The target was a bacterial terminase, or possibly one domain of it: MKPPKYLKRPGRQLFRRIQAEYGITDAGGIALLVRAAECQDRLAAAWKIIDEEGEVTRDRYGNSRLHPAMALEKDARAGFLQAMKQLNLDVEPLKSPGRQGKKF

The starting binder was a nanobody of 125 residues: QVQLQESGGGLVQAGGSLRLSCAASGRTFSIFVMGWFRQAPGKEREFVAAITNSGSLTKYVDSVKGRFTISRDNSKNTVYLEMNSLKPEDTAVYYCGALLGSWPRAGNPGDYDYWGQGTQVTVSS

Here is the predicted structure of the unmutated complex.
Amino acid sequence: MKPPKYLKRPGRQLFRRIQAEYGITDAGGIALLVRAAECQDRLAAAWKIIDEEGEVTRDRYGNSRLHPAMALEKDARAGFLQAMKQLNLDVEPLKSPGRQGKKF
Amino acid sequence: QVQLQESGGGLVQAGGSLRLSCAASGRTFSIFVMGWFRQAPGKEREFVAAITNSGSLTKYVDSVKGRFTISRDNSKNTVYLEMNSLKPEDTAVYYCGALLGSWPRAGNPGDYDYWGQGTQVTVSS
Repeated sequence: MKPPKYLKRPGRQLFRRIQAEYGITDAGGIALLVRAAECQDRLAAAWKIIDEEGEVTRDRYGNSRLHPAMALEKDARAGFLQAMKQLNLDVEPLKSPGRQGKKF
Repeated sequence: QVQLQESGGGLVQAGGSLRLSCAASGRTFSIFVMGWFRQAPGKEREFVAAITNSGSLTKYVDSVKGRFTISRDNSKNTVYLEMNSLKPEDTAVYYCGALLGSWPRAGNPGDYDYWGQGTQVTVSS
């Protein structure tokens, strides 16, 4: 199945690789994979901004503040990981509390 | 769950080149930020280079910029470190690491989820 055309290169690459590795064909699984790919595109965009502009910026009064892209990165990363977890893919590190995503 | 195995280390004269490989086994290699780190005797593990899961962004420690190139091939589940113009100061055990989804933290060894066993690089004068 082809990824949605609005996905950018990072999201399309992710979609194709995960679909091929796991053989996802059901409508619910495809919807979650699309969500993960959308989050990957947001992550790539936010990461580029953070690399170019830094994690900290100054407001008009000279005070340091977190770059707004850091919040976008955090939210997109949480959405990405949640979608991968709901797909029941074992992607979380083992050093955290217990096993998730066990397959049969 | 990812298992990582580095290769390509060895002894080389100063000014020489080496190419390190890190082969990943397990699923979902394409979702990990990958990094190279190094540790010389008596020193802390030091960031060398990192690459995003899609390969679209890279970053390097300043001391290797222009000499080292990180790349990846997601179809082969492999990340590479091309090291040119090697110096004795580059002598270390080189480790590859995998980091789930946290590119701003890619320079921090404590944030990495998986590590290889390392490969020795020795640069003689």

The site was mostly helical, with a few flanking loops. It offered hydrophobic side chains, including the target's Trp47, Phe80 and Leu81, among charged ones such as Arg9, Asp51 and Arg77. The nanobody approached it mainly through its three binding loops, CDR1, CDR2 and CDR3. Residues are numbered sequentially along each chain, not by an antibody scheme. All structures and binding effects described here were predicted by computer, not measured in a laboratory.

## Mutant 1: Pro104Leu

The binder's Pro104, in CDR3, lay against the target's Trp47, Ile50 and Glu73. With Pro104Leu, the nanobody was predicted to rank above the starting design, and the replacement was kept.

Leucine preserved those contacts and also reached the target's Met70, while the binder's Arg27 gained a contact with target Glu21. A side chain projecting farther than the proline ring probably filled this largely hydrophobic patch better.

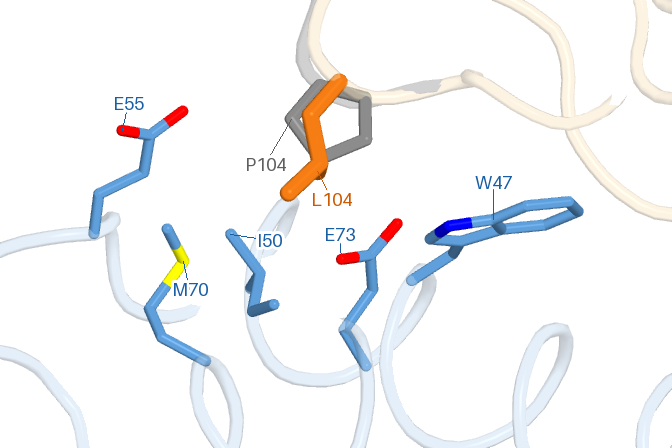
Pro104Leu beside target Trp47, Ile50, Met70 and Glu73, with the old side chain gray, the new one orange and target residues blue. Only one of the repeated predictions is pictured each time, with dashes for its possible hydrogen bonds; the text goes by what most predictions agree on, which may be fewer bonds.

## Mutant 2: Gly101Phe

Gly101, also in CDR3, only grazed the target's Trp47 and Arg77. Taken on its own, Gly101Phe appeared neutral for predicted binding, so glycine stayed.

The ring packed against target Leu43, Trp47, Arg77 and Phe80, but other contacts shifted. The binder's Leu100 traded target Leu81 for Val91 and Pro93, its Thr28 lost target Val91, and its Asn74 gained target Arg17. These rearrangements may have offset the benefit of filling the space.

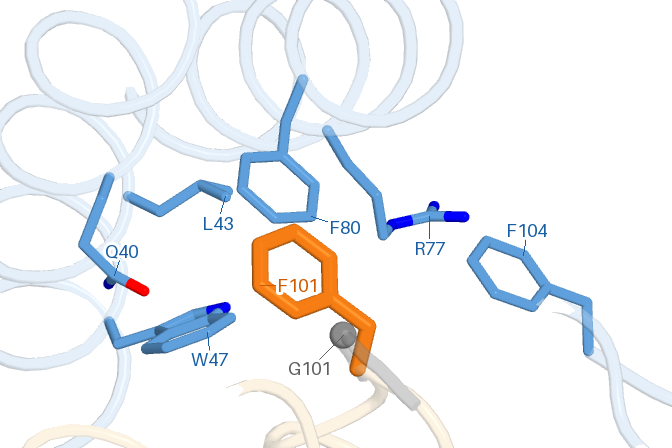
Gly101Phe with target Leu43, Trp47, Arg77 and Phe80.

## Mutant 3: Leu57Ile

In CDR2, Leu57 rested on the target's Trp47 and Lys48. Relative to the best design so far, Leu57Ile was predicted to bind far worse and was dropped.

No reliable complex emerged, so there were no new contacts to inspect. Isoleucine is as large and hydrophobic as leucine but branches closer to the backbone, suggesting that shape mattered here.

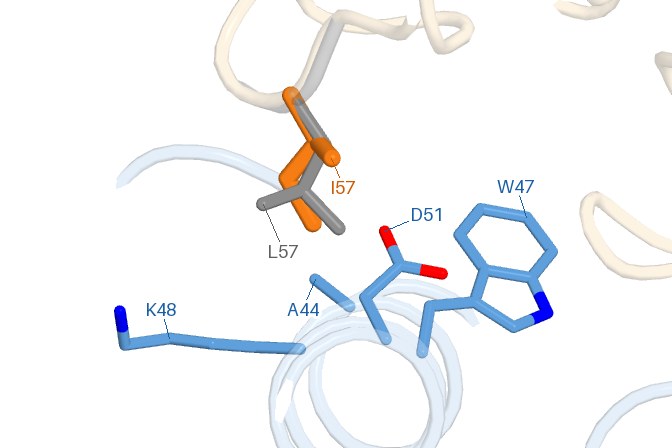
Leu57Ile, overlaid on the earlier design's pose, with target Trp47 and Lys48.

## Mutant 4: Leu57Gln

This mutant put a polar amide where the same leucine met target Trp47 and Lys48. The prediction classed Leu57Gln as strongly affinity-reducing, and leucine was retained.

The binder's placement was again uncertain. Glutamine avoids the early branch, but its amide was probably a poor substitute for leucine's methyl groups against an aromatic ring and a lysine's hydrocarbon stem.

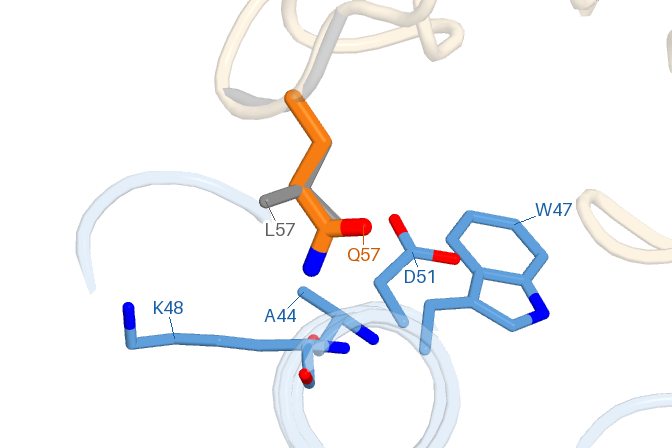
Leu57Gln, overlaid on the earlier design's pose, near target Ala44, Trp47 and Lys48.

## Mutant 5: Ser54Pro

Ser54, in CDR2, touched the target's Pro10. With Ser54Pro, the binder ranked alongside the best design so far in predicted binding, and the replacement was not adopted.

Proline made the same contact. The position apparently needed no hydroxyl group and gained little from a more rigid backbone.

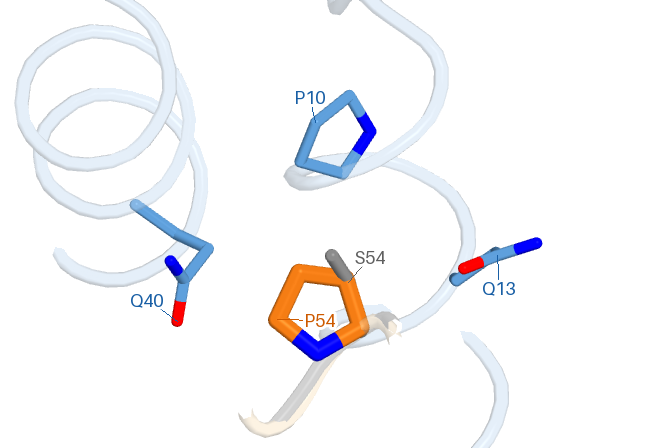
Ser54Pro with target Pro10, Gln13 and Gln40.

## Mutant 6: Trp103Asn

The binder's Trp103, in CDR3, packed against the target's Trp47 and Asp51 and hydrogen-bonded to that aspartate. On its own, Trp103Asn appeared to disfavor binding strongly in the prediction, so it was discarded.

The mutant could not be docked with confidence. Asparagine can donate a hydrogen bond, but it probably lacked both the reach and the broad packing surface of tryptophan's indole ring.

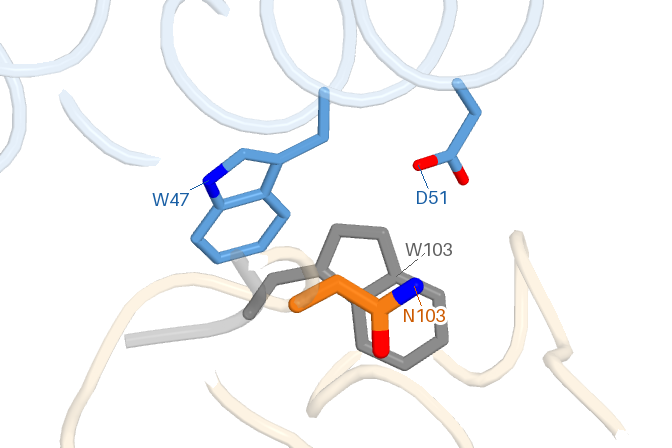
Trp103Asn, overlaid on the earlier design's pose, with target Trp47 and Asp51.

## Mutant 7: Leu104Thr

The binder's Leu104 contacted target Trp47, Ile50, Met70 and Glu73. Compared with the best design so far, Leu104Thr was expected to bind much more weakly, and leucine remained.

No dependable binding orientation was found. Threonine is shorter, partly polar and branched at its beta carbon, next to the backbone. Any of these features might have suited the patch poorly.

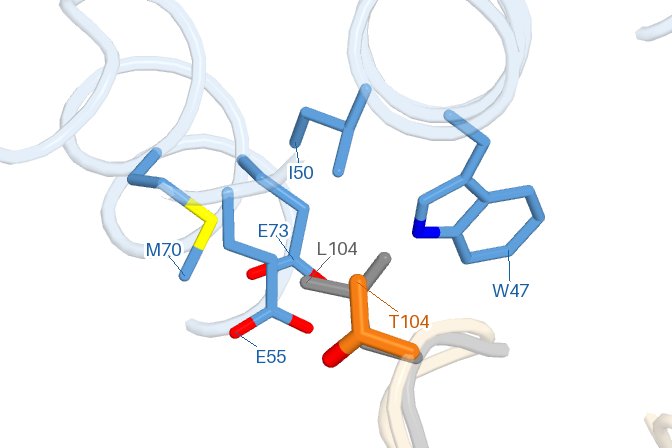
Leu104Thr, overlaid on the earlier design's pose, with target Trp47, Ile50, Met70 and Glu73.

## Mutant 8: Thr28Met

In CDR1, Thr28 nestled among the target's Ile18, Tyr22, Leu89 and Val91, with a backbone hydrogen bond to target Glu21. Thr28Met fell in the strongly affinity-reducing class of predictions and was set aside.

The modelled complex was too uncertain to interpret. Methionine is hydrophobic, but its length may have crowded this spot and displaced the backbone from its hydrogen-bonding partner.

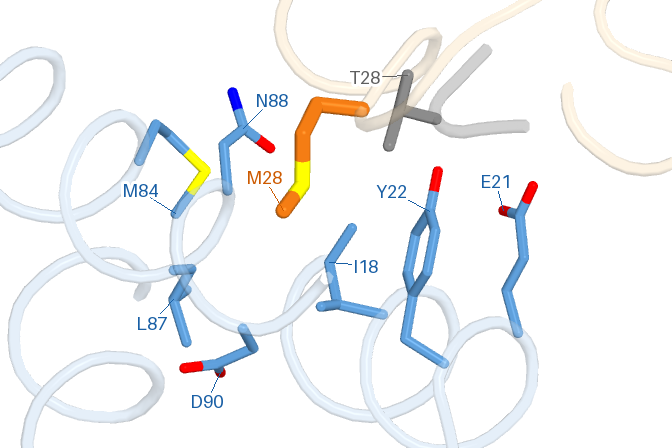
Thr28Met with target Ile18, Glu21, Tyr22 and Met84.

## Mutant 9: Leu104Val

This replacement shortened the CDR3 leucine that lay on target Trp47, Ile50, Met70 and Glu73. With Leu104Val, predicted binding ranked far below that of the best design so far, which stayed unchanged.

There was no trustworthy pose. Valine resembles threonine without the hydroxyl, so polarity alone could not explain both losses. Nor could small size, since proline had been tolerated. The shared beta branch may have fitted the loop or the patch badly.

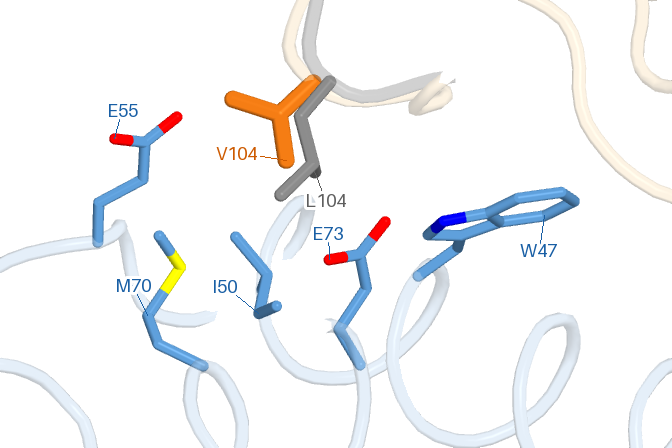
Leu104Val, overlaid on the earlier design's pose, with target Trp47, Ile50, Met70 and Glu73.

## Mutant 10: Leu57Tyr

Here an aromatic ring replaced the CDR2 leucine lying against target Trp47 and Lys48. Taken alone, Leu57Tyr appeared highly unfavorable for computed binding and was not kept.

The prediction did not settle on a credible complex. Tyrosine can pack well with tryptophan and lysine, but its large, flat ring may not have fitted where leucine did.

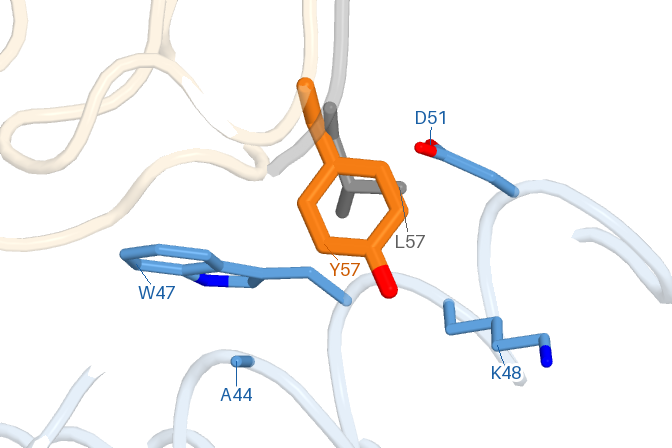
Leu57Tyr with target Ala44, Trp47, Lys48 and Asp51.

## Mutant 11: Leu100Phe

Leu100, in CDR3, leaned on the target's Leu81. Relative to the best design so far, Leu100Phe was predicted to bind worse, so leucine stayed.

Phenylalanine kept that contact and added target Phe80 and Val91, while the binder's Thr28 lost its hold on target Val91. The ring may have competed with CDR1 for the same surface. Extra contacts at one position did not guarantee a better interface.

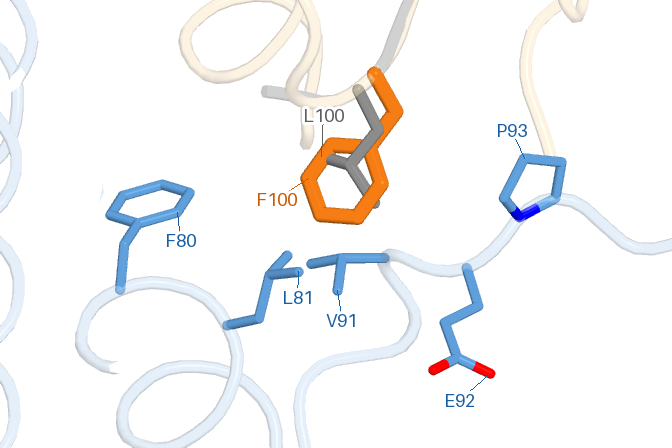
Leu100Phe with target Phe80, Leu81, Val91 and Pro93.

## Mutant 12: Ser56Asp

Ser56, in CDR2, made only glancing contact with the target's Ala44. Ser56Asp was classed as affinity-enhancing by the prediction and joined Leu104 in the best design so far.

Aspartate brushed target Arg9, Pro10 and Ala44, and such light contacts did not explain the gain. Its negative charge may have been attracted to the arginine, although no salt bridge was seen.

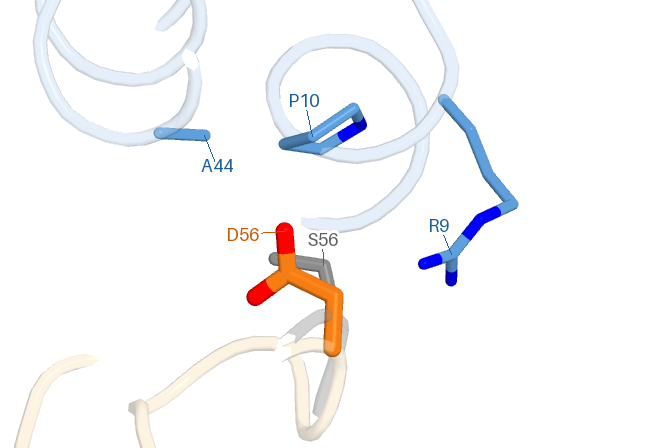
Ser56Asp with target Arg9, Pro10 and Ala44.

## Mutant 13: Leu57Val

With Asp56 now beside it, the binder's Leu57 still packed against target Trp47 and Lys48. With Leu57Val, the nanobody ranked well below the best design so far in modelled binding, and the mutant was rejected.

Its position on the target was unresolved. Valine is beta-branched like isoleucine, and shorter. Together with the glutamine and tyrosine results, this suggested a need for both leucine's shape and its nonpolar character.

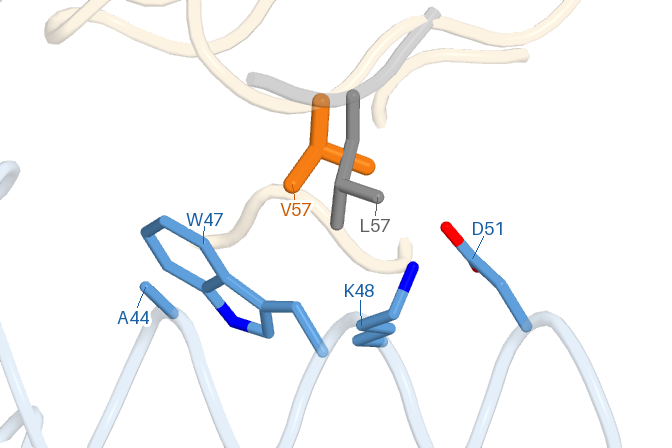
Leu57Val with target Ala44, Trp47 and Lys48.

## Mutant 14: Asn53Tyr

Asn53, in CDR2, formed a hydrogen bond with the target's Gln40. By itself, Asn53Tyr appeared to weaken predicted binding, and asparagine was retained.

Tyrosine instead packed against target Gln13 and Leu14 and hydrogen-bonded to their backbone. Elsewhere, the binder's Lys59 gained a salt bridge to target Asp51, and its Ser102 gained a hydrogen bond to target Glu73 and packing against Arg77. These additions left the decline unexplained, though losing the Gln40 bond may have contributed.

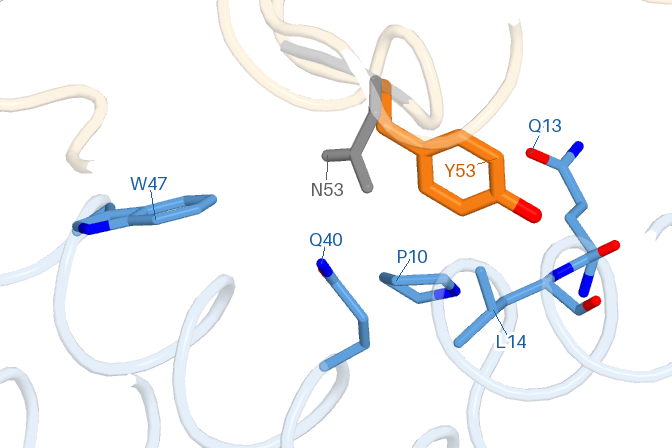
Asn53Tyr with target Gln13, Leu14 and Gln40.

## Mutant 15: Trp103Phe

This mutant put a smaller aromatic residue in place of the CDR3 tryptophan that touched target Trp47 and hydrogen-bonded to Asp51. Against the best design so far, Trp103Phe was expected to bind far worse and went no further.

No convincing complex was obtained. Phenylalanine offered a ring without a hydrogen-bond donor, whereas asparagine had offered a donor without a ring. The position probably needed tryptophan's combination of the two, or simply its full size.

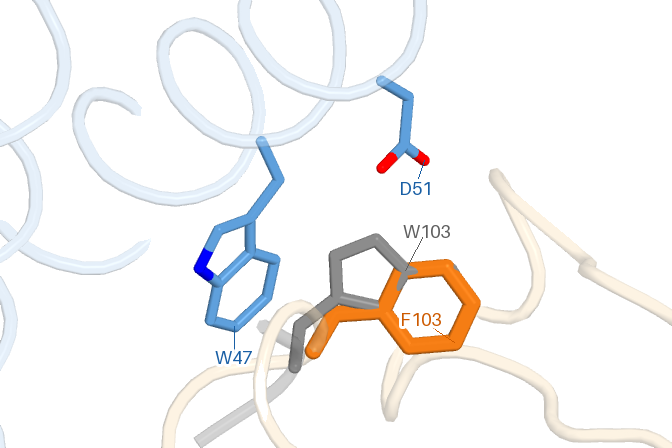
Trp103Phe, overlaid on the earlier design's pose, with target Trp47 and Asp51.

## Mutant 16: Leu57Tyr with Asp56 present

Tyrosine again replaced the leucine on target Trp47 and Lys48, this time next to the binder's Asp56. The computed result placed Leu57Tyr among the strongly affinity-reducing replacements, and leucine was kept.

The pose was as doubtful as before. The neighboring aspartate apparently did nothing to accommodate the ring.

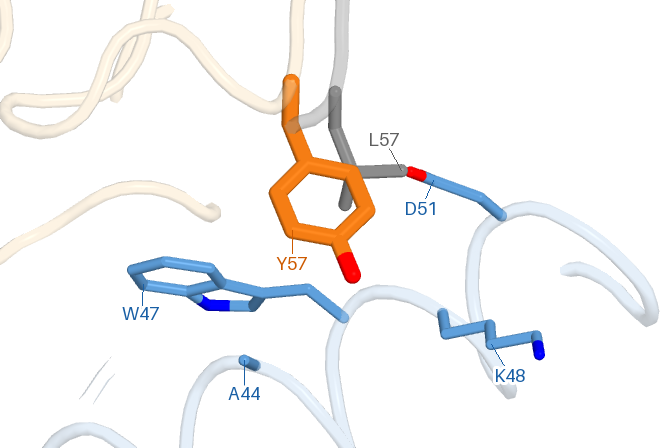
Leu57Tyr near target Ala44, Trp47, Lys48 and Asp51.

## Mutant 17: Gly101Ile

In CDR3, Gly101 lay in light contact with the target's Trp47, Glu73 and Arg77. With Gly101Ile, the binder was predicted to rank above the best design so far, and the replacement was adopted.

Isoleucine packed against target Leu43, Trp47, Arg77, Phe80 and Leu81, although the binder's Ile31 lost a contact with target Met84. It probably filled the hydrophobic hollow with less disturbance than phenylalanine had caused. The comparison was imperfect, because phenylalanine had been tried without Asp56.

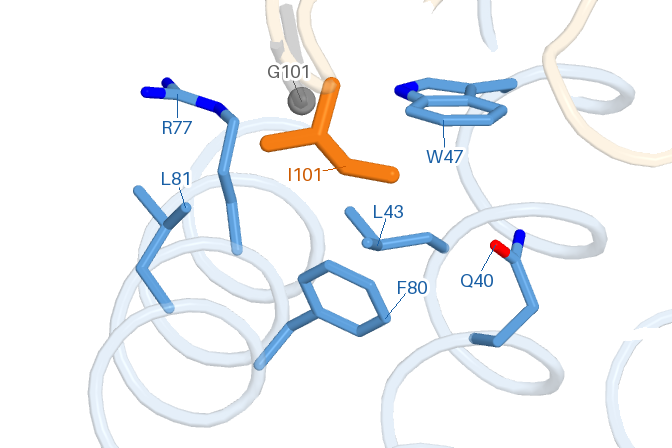
Gly101Ile with target Leu43, Trp47, Arg77, Phe80 and Leu81.

## What the predictions favored

The best design overall was Ser56Asp/Gly101Ile/Pro104Leu, which had a confidently modelled interface and was predicted to bind far better than the starting nanobody: QVQLQESGGGLVQAGGSLRLSCAASGRTFSIFVMGWFRQAPGKEREFVAAITNSGDLTKYVDSVKGRFTISRDNSKNTVYLEMNSLKPEDTAVYYCGALLISWLRAGNPGDYDYWGQGTQVTVSS

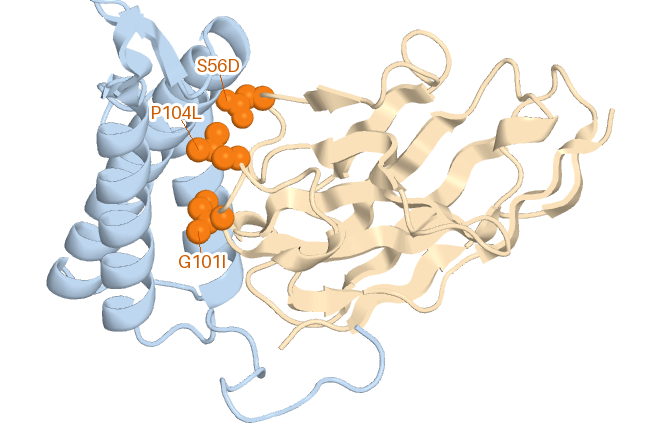
The final complex, with the target pale blue, the binder pale orange and the side chains that differ from the start as orange spheres.

The predictions favored a binder that surrounded the target's Trp47 with closely fitting hydrophobic side chains. These were leucine at binder position 57, isoleucine at 101, leucine at 104, and tryptophan at 103, which also hydrogen-bonded to target Asp51.

Farther out, they favored keeping the binder's compact Thr28 by target Glu21 and Tyr22, its Asn53 bonded to target Gln40, and its Leu100 against target Leu81. Aspartate was preferred to serine at binder position 56, near target Arg9, while position 54 accepted serine or proline.

They disfavored every substitute tried for the binder's Leu57 and Trp103, threonine or valine at 104, and the bulkier residues tried at 28, 53 and 100. Side-chain shape appeared to matter more than simply adding hydrophobic surface or contacts.